# Editing a nanobody against the thioesterase FadM

The target is the acyl-CoA thioesterase FadM from Aquamicrobium. The site combines its N-terminal strand, a neighbouring helix and a helix and loop near the C-terminus.

Target sequence: MTWEMQTALRFRDFDYLGHMTATSYLAFVEEARVAWLSQATNGEPPAYVVATQTLDFHREILPADGPIRIMIDAQLISPRKVSVSEKLVGVDGHLHASSSAILVGWDTAGRCPRPFTEAEKLLFCDVADGDRSVTEAGDDKGV

Starting nanobody (VHH): DVQLQASGGGSVQAGGSLRLSCVASQNIFRFNIMGWYRQVPGSQRERVALIGDVGSSRAGSVEGRFTISRDNAKNSIYLQMNNLKPEDSAVYYCRAVGSDDYWGQGTQVTVSS

Co-folded model of the target and the binder:
């Protein structure tokens, strides 16, 4: 499952040279992660931390490239860790930036790693998501 | 208690289009995720497309062909299915996920070659 959102480019996303700064790229990616993971919460902010982060710049983003599509693919690599890949794609379909990260589920009260919930795993790829057993109970596993 | 009513299925030739609708009996703002699943007899239900408040997801098998949308005023979600293939033939189920988990009854889509 590839998740995507569209976001407008803001005047504040560019420096005085008309270039999008590296911090602005990361801010877009982080906003997308929050929006994506918030689908698995009950009105609470999503709880995770970033263990690793790589950001690659392929093509300059200019105001005319907006709105930008931010695409997320995620794969669970352990009960507490998910590998994420993000793409920033311009209105004309060009890849402007790509990102990869390891996100760790976070227990805010205990301040320690936690397993991802079943609701969160619904957002990840390759979680047997088409694999409902042929059972009498009628396929209830809402992953 | 929430009821989900799916409609818009039918028979179409390969390359054709259909639009599925799912109407909730209550305000859909209460659900974090709504979406469409499909099931072929003898297989498990698979995720087709999901939609939240901000963004949406689609399975790779339907990328570029199916579009999910949401109309909060009508308490509805939709699945626009273009360039249909015989392998898209299934019963399509609407789902709503929040604090509770609800399923619609499903609507049959049949694509003939």
């Amino acid at each position: 499952m590839t998740w995507e959102m569209q976001t407008a480019l803001r005047f504040r996303d560019f420096d005085y040279l008309g270039h999008m700064t590296a911090t602005s790229y990361l801010a877009f990616v982080e906003e997308a992660r929050v929006a994506w993971l918030s689908q698995a919460t009950n009105g609470e902010p999503p709880a995770y931390v970033v263990a690793t982060q790589t950001l690659d710049f392929h093509r300059e983003i200019l105001p005319a490239d907006g709105p930008i599509r931010i695409m997320i693919d995620a794969q669970l690599i352990s009960p507490r860790k998910v590998s994420v890949s993000e793409k920033l794609v311009g209105v004309d379909g060009h890849l402007h930036a790509s990102s990869s990260a390891i996100l760790v589920g976070w227990d805010t009260a205990g301040r320690c790693p936690r397993p991802f919930t079943e609701a969160e795993k619904l957002l990840f790829c390759d979680v047997a998501d088409g694999d409902r057993s042929v059972t009498e109970a009628g396929d209830d596993k809402g992953v | 208690d929430v009821q989900l009513q799916a409609s818009g299925g039918g028979s179409v030739q390969a390359g054709g289009s259909l639009r599925l609708s799912c109407v909730a009996s209550q305000n859909i703002f209460r659900f974090n995720i709504m979406g469409w699943y499909r099931q072929v007899p003898g297989s498990q239900r698979e995720r087709v497309a999901l939609i939240g408040d901000v963004g949406s997801s689609r399975a790779g098998s339907v990328e570029g062909r199916f579009t999910i949308s949401r109309d909060n005023a009508k308490n509805s979600i939709y699945l626009q299915m273009n360039n249909l293939k015989p392998e898209d033939s299934a019963v399509y189920y609407c789902r709503a996920v929040g604090s509770d988990d609800y399923w619609g009854q499903g609507t049959q889509v049949t694509v003939s070659s």

All structures and binding outcomes here are computed predictions, and none comes from an experiment. Numbering is sequential along each chain and follows no antibody scheme.

Initially, the binder's CDR2 pairs with the target strand through backbone hydrogen bonds, CDR1 rests against target Gln39, and framework Arg47 bonds to the backbone of target Leu122 and Phe124. Each candidate carries edits to the binder, made on the best design so far and compared with it.

## 1. Arg58 to Gln and Arg95 to Glu

The predicted consequence of Arg58 to Gln with Arg95 to Glu is greatly weakened binding. In CDR2, Arg58 forms a salt bridge with target Glu4 and a backbone hydrogen bond with target Thr2, while Arg95 in CDR3 only grazes target Leu122. The candidate has no reliable placement. Losing the charge pair may contribute, but the edits cannot be separated.

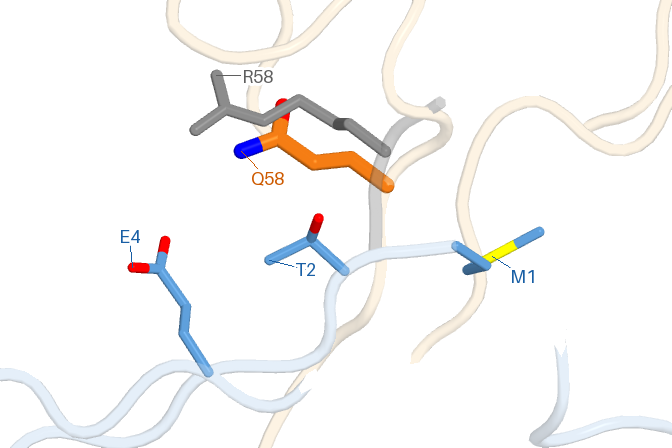
Arg58 to Gln beside target Met1, Thr2 and Glu4, with the old side chain gray, the new one orange and target residues blue. Dashes in these pictures mark polar contacts in a single prediction; the text follows the consensus of the predictions, so the two can differ.

## 2. Gly55 to Met and Arg58 to Phe

For Gly55 to Met with Arg58 to Phe, the computed verdict is a gain, and both edits are carried forward. Gly55 in CDR2 only skims the surface, whereas methionine settles against target Trp3, Glu4, Met5, Ala35 and Trp36. Its flexible, nonpolar side chain plausibly suits this largely hydrophobic patch between strand and helix. Phe58 loses the arginine's salt bridge and backbone bond.

The binder also shifts, gaining contact with target Ala128 while its Leu50 leaves target Met1, so the improvement cannot be assigned to one change.

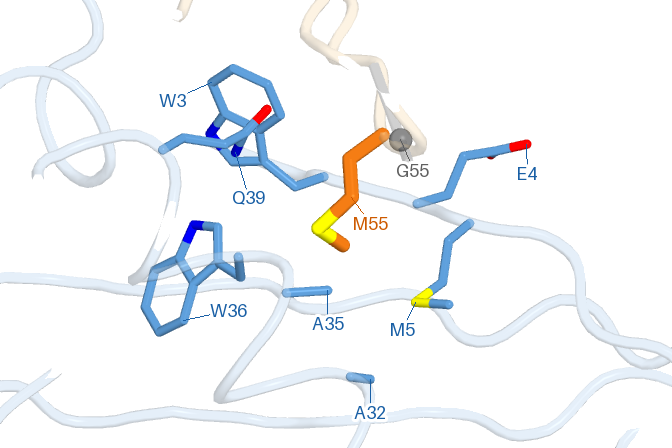
Gly55 to Met among target Trp3, Glu4, Met5, Ala35 and Trp36.

## 3. Gly52 to Asn and Ser57 to Pro

The candidate with Gly52 to Asn and Ser57 to Pro is predicted to bind far worse and is dropped. In CDR2, Gly52 brushes target Gln39, and Ser57 bonds to the backbone of target Thr2 and lies against Trp3. No dependable complex emerges. Proline lacks an amide hydrogen and could distort the paired strand, while asparagine could crowd position 52.

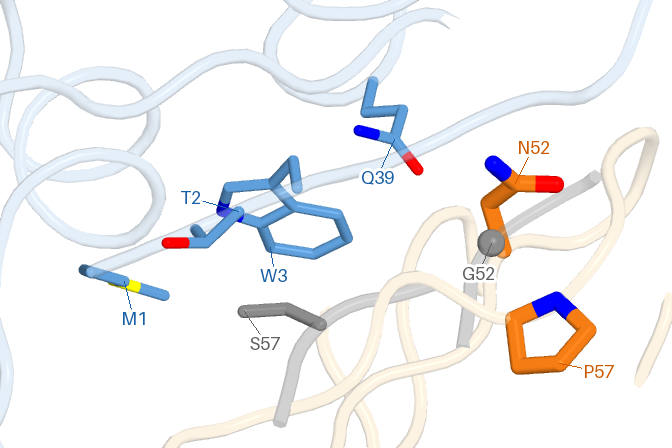
Ser57 to Pro and Gly52 to Asn, overlaid on the earlier pose, with target Met1, Thr2, Trp3 and Gln39.

## 4. Gly52 to Thr and Asp101 to His

Gly52 to Thr and Asp101 to His, placed in the best design so far, shift predicted binding sharply for the worse. Asp101 in CDR3 has no persistent target contact, whereas Gly52 sits by target Gln39. This makes the branched threonine the likelier cause, although the candidate's position is too uncertain to show a clash.

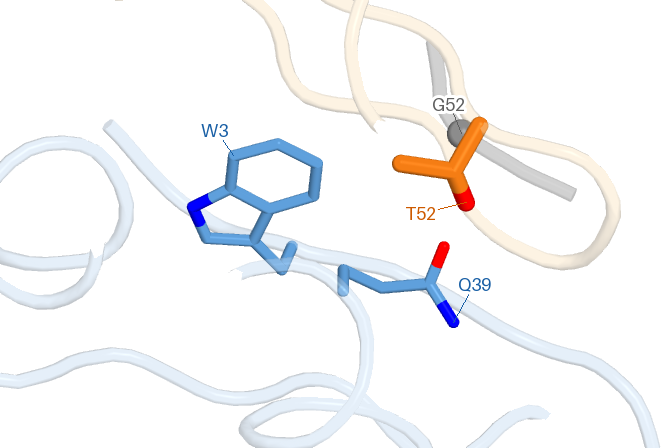
Gly52 to Thr near target Trp3 and Gln39.

## 5. Val54 to Ala and Ser99 to Arg

The modelled consequence of Val54 to Ala with Ser99 to Arg is weakened binding. Val54 in CDR2 lightly touches target Glu4, Met5 and Ala35, and alanine makes similarly faint contact with Met5 and Gln39. In CDR3, Ser99 grazes target Asn42, but arginine finds no lasting partner. The binder shifts and loses framework contacts with target Asp126 and Ala128, which may explain the decline.

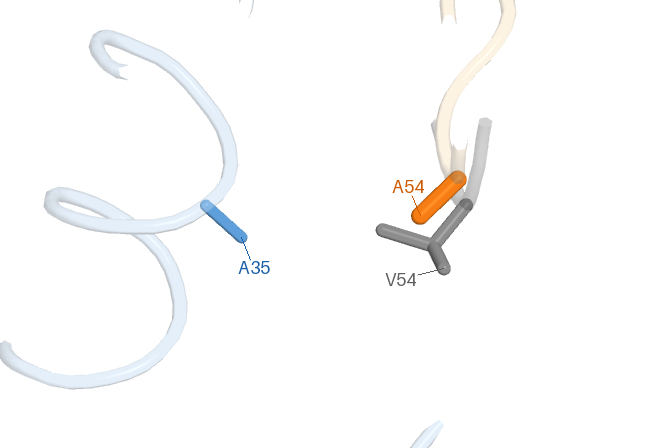
Val54 to Ala beside target Ala35.

## 6. Ile33 to Tyr

For Ile33 to Tyr, the computed verdict is a large loss. Ile33 in CDR1 nestles against target Trp3, Gln39 and Leu122, where the parts of the site meet. With tyrosine, no convincing binding mode remains. The longer ring and its polar hydroxyl probably fit poorly in a space that suits a compact aliphatic group.

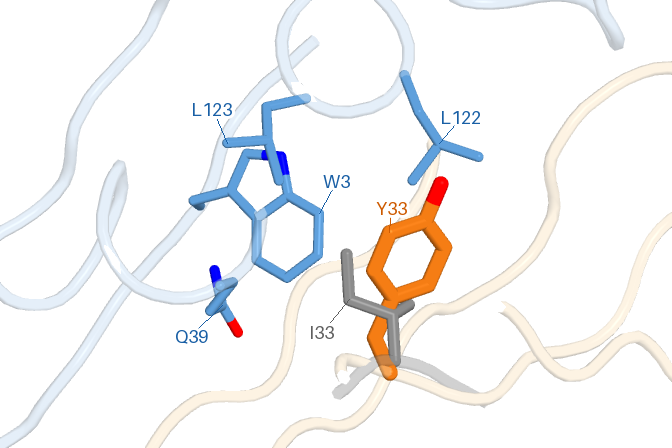
Ile33 to Tyr, overlaid on the earlier pose, with target Trp3, Gln39, Leu122 and Leu123.

## 7. Met55 to Lys and Ser57 to Ala

The candidate with Met55 to Lys and Ser57 to Ala is expected to bind far worse and is discarded. It cannot be placed reliably. Lysine would bring a charge to methionine's place beside target Trp3, Met5 and Trp36, and alanine lacks the hydroxyl with which serine can bond to target Thr2. Either change could be costly.

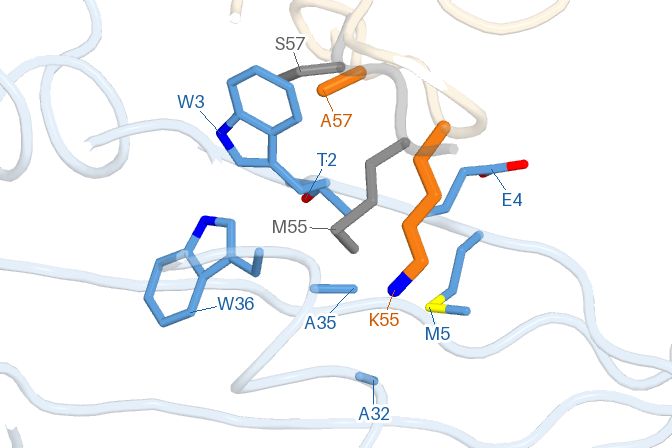
Met55 to Lys and Ser57 to Ala, overlaid on the earlier pose, with target Thr2, Trp3, Met5, Ala35 and Trp36.

## 8. Gly52 to Asp and Phe58 to Val

Introducing Gly52 to Asp and Phe58 to Val shifts modelled binding very unfavorably. The original residues make only glancing contact, with target Gln39 and Thr2 respectively, and the new complex is poorly defined. Asparagine, threonine and aspartate at binder position 52 all accompany large losses, suggesting a need for glycine's size or flexibility, though each comes with another edit.

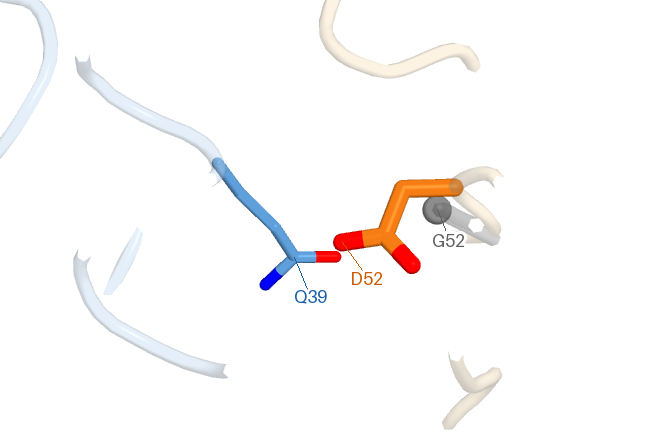
Gly52 to Asp, overlaid on the earlier pose, beside target Gln39.

## 9. Val54 to Gln and Met55 to Gly

Val54 to Gln with Met55 to Gly results in much weaker predicted binding. Glycine removes the side chain spanning the target's strand and helix, while glutamine puts a polar group where valine skims target Met5 and Ala35. No trustworthy pose results. Methionine's closer contacts make its removal the more plausible cause.

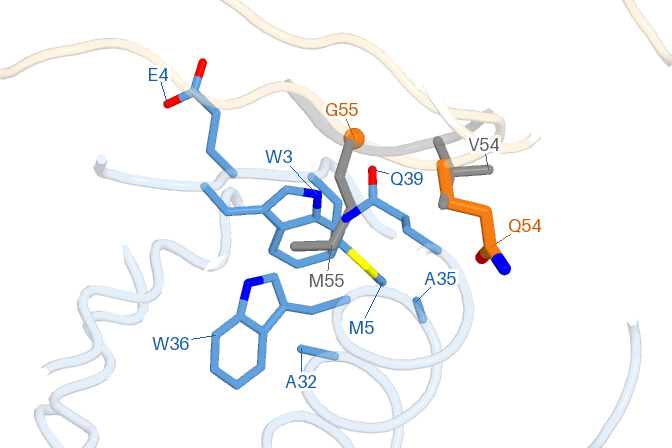
Met55 to Gly and Val54 to Gln among target Trp3, Met5, Ala35, Trp36 and Gln39.

## 10. Ser56 to Phe and Ser57 to Gly

For Ser56 to Phe with Ser57 to Gly, the predicted verdict is a gain, and both CDR2 edits are retained. Phe56 keeps serine's backbone hydrogen bond with target Glu4 and now also rests against that residue. Gly57 gives up serine's bond to target Thr2 and only brushes the strand.

The pose moves, bringing binder Leu50 against target Met1 and Leu122 while framework contacts with target Asp126 and Ala128 disappear. The ring may add useful surface and glycine may let the binder reseat, but neither effect is isolated.

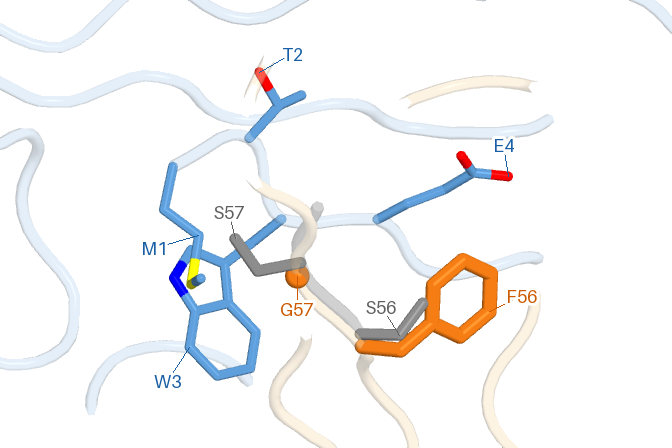
Ser56 to Phe and Ser57 to Gly along target Met1, Thr2, Trp3 and Glu4.

## 11. Phe58 to Arg

The Phe58 to Arg candidate is predicted to bind better and is kept, restoring the starting residue. In this pose, both residues make the same backbone hydrogen bond with target Thr2, so the contacts do not explain the gain. Attraction to nearby target Glu4 is possible, although the original salt bridge is not seen.

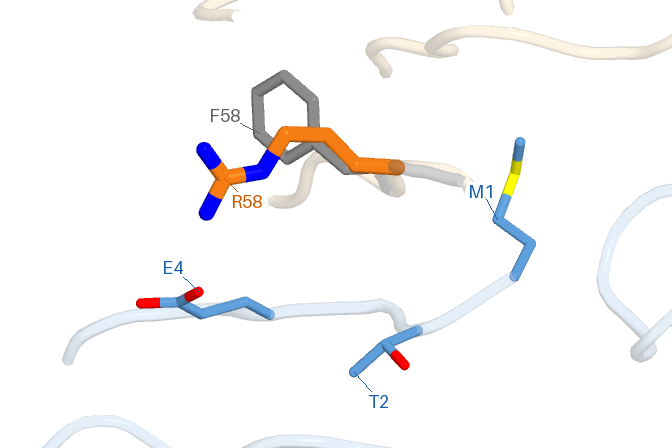
Phe58 to Arg beside target Met1, Thr2 and Glu4.

## 12. Leu50 to Asn and Met55 to Arg

Placed in the best design so far, Leu50 to Asn and Met55 to Arg lower predicted binding steeply. Leu50 in CDR2 lies against target Met1, Trp3 and Leu122, and binder Met55 covers the patch around target Trp36. The candidate finds no credible placement, probably because polar and charged groups suit these nonpolar surfaces poorly.

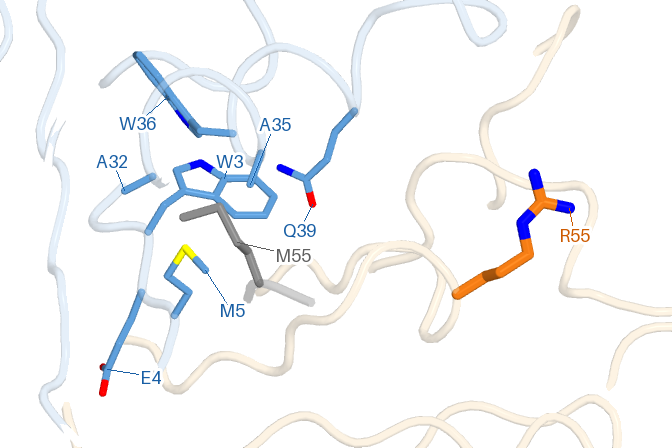
Met55 to Arg, overlaid on the earlier pose, with target Trp3, Glu4, Met5, Ala35 and Trp36.

## 13. Leu50 to Val

The computed consequence of Leu50 to Val is greatly weakened binding. Valine still meets target Trp3 but loses Met1 and Leu122. Hydrophobic character alone therefore seems insufficient here, and leucine's extra reach probably matters.

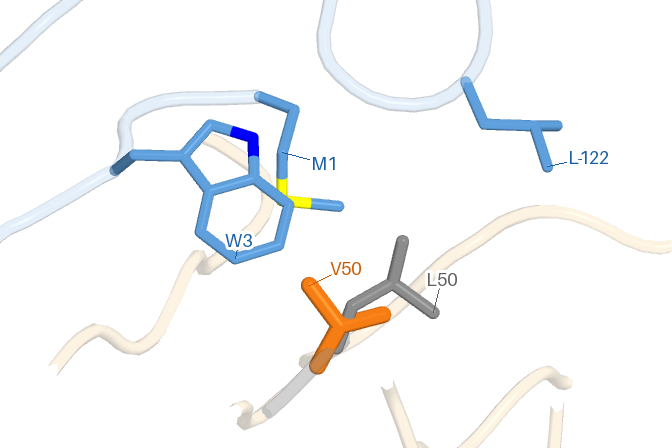
Leu50 to Val with target Met1, Trp3 and Leu122.

## 14. Gly57 to Phe

For Gly57 to Phe, the modelled verdict is a large loss. The ring presses against target Met1 and Trp3, which glycine hardly reaches. However, binder Leu50 loses target Met1 and Leu122, and binder Arg58 loses its backbone bond with target Thr2. Bulk here appears to add local contact at the expense of more valuable interactions nearby.

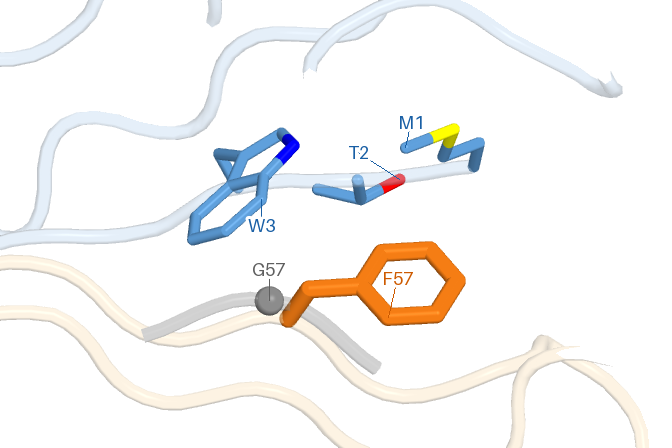
Gly57 to Phe beside target Met1, Thr2 and Trp3.

## 15. Met55 to Gly and Arg58 to Tyr

The candidate with Met55 to Gly and Arg58 to Tyr is predicted to bind far worse and is dropped. Gly55 loses target Ala35 and Trp36 and only grazes the strand, while Tyr58 loses the backbone bond with target Thr2. New contacts, from binder Ile33 to target Leu122 and Leu123 and from binder Asp53 to target Gln39, apparently do not compensate.

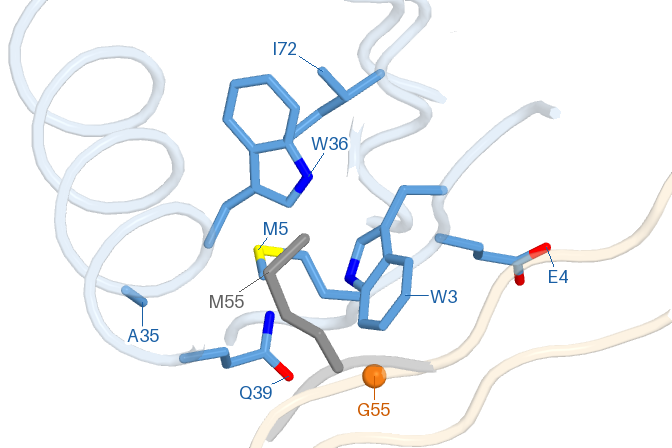
Met55 to Gly among target Trp3, Met5, Ala35, Trp36, Gln39 and Ile72.

## What the predictions favor

Candidate 11 is the best overall, differing from the start by Gly55 to Met, Ser56 to Phe and Ser57 to Gly. Its interface is modelled with confidence, and its predicted binding is far better than the starting design's.

Final sequence: DVQLQASGGGSVQAGGSLRLSCVASQNIFRFNIMGWYRQVPGSQRERVALIGDVMFGRAGSVEGRFTISRDNAKNSIYLQMNNLKPEDSAVYYCRAVGSDDYWGQGTQVTVSS

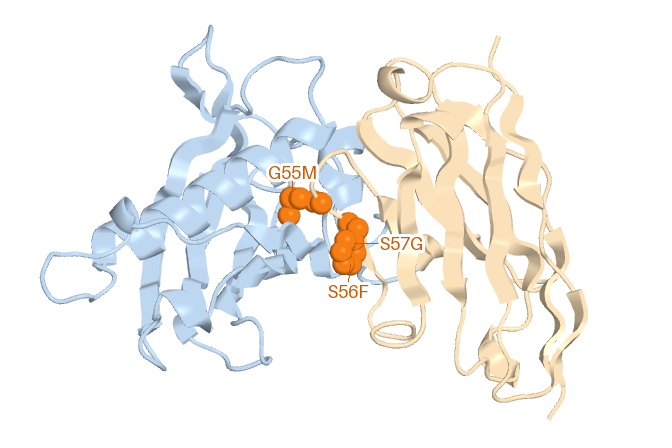
The final complex, with the target pale blue, the binder pale orange and side chains that differ from the start as orange spheres.

The predictions favor a CDR2 whose backbone pairs with target Glu4 and Thr2 through positions 56 and 58, supported by well-fitted nonpolar side chains. On the binder, these are leucine at 50, long enough to span target Met1, Trp3 and Leu122, methionine at 55 between strand and helix, and isoleucine at 33. Phenylalanine at 56 is favored together with glycine at 57, and arginine is preferred to phenylalanine at 58. Binder Asn32 and Arg47 add hydrogen bonds to the target backbone, though neither is varied.

Single edits argue against a large ring at binder position 33 or 57 and a shorter side chain at 50. Paired edits suggest, less firmly, keeping glycine at 52 and avoiding positive charge or glycine at 55.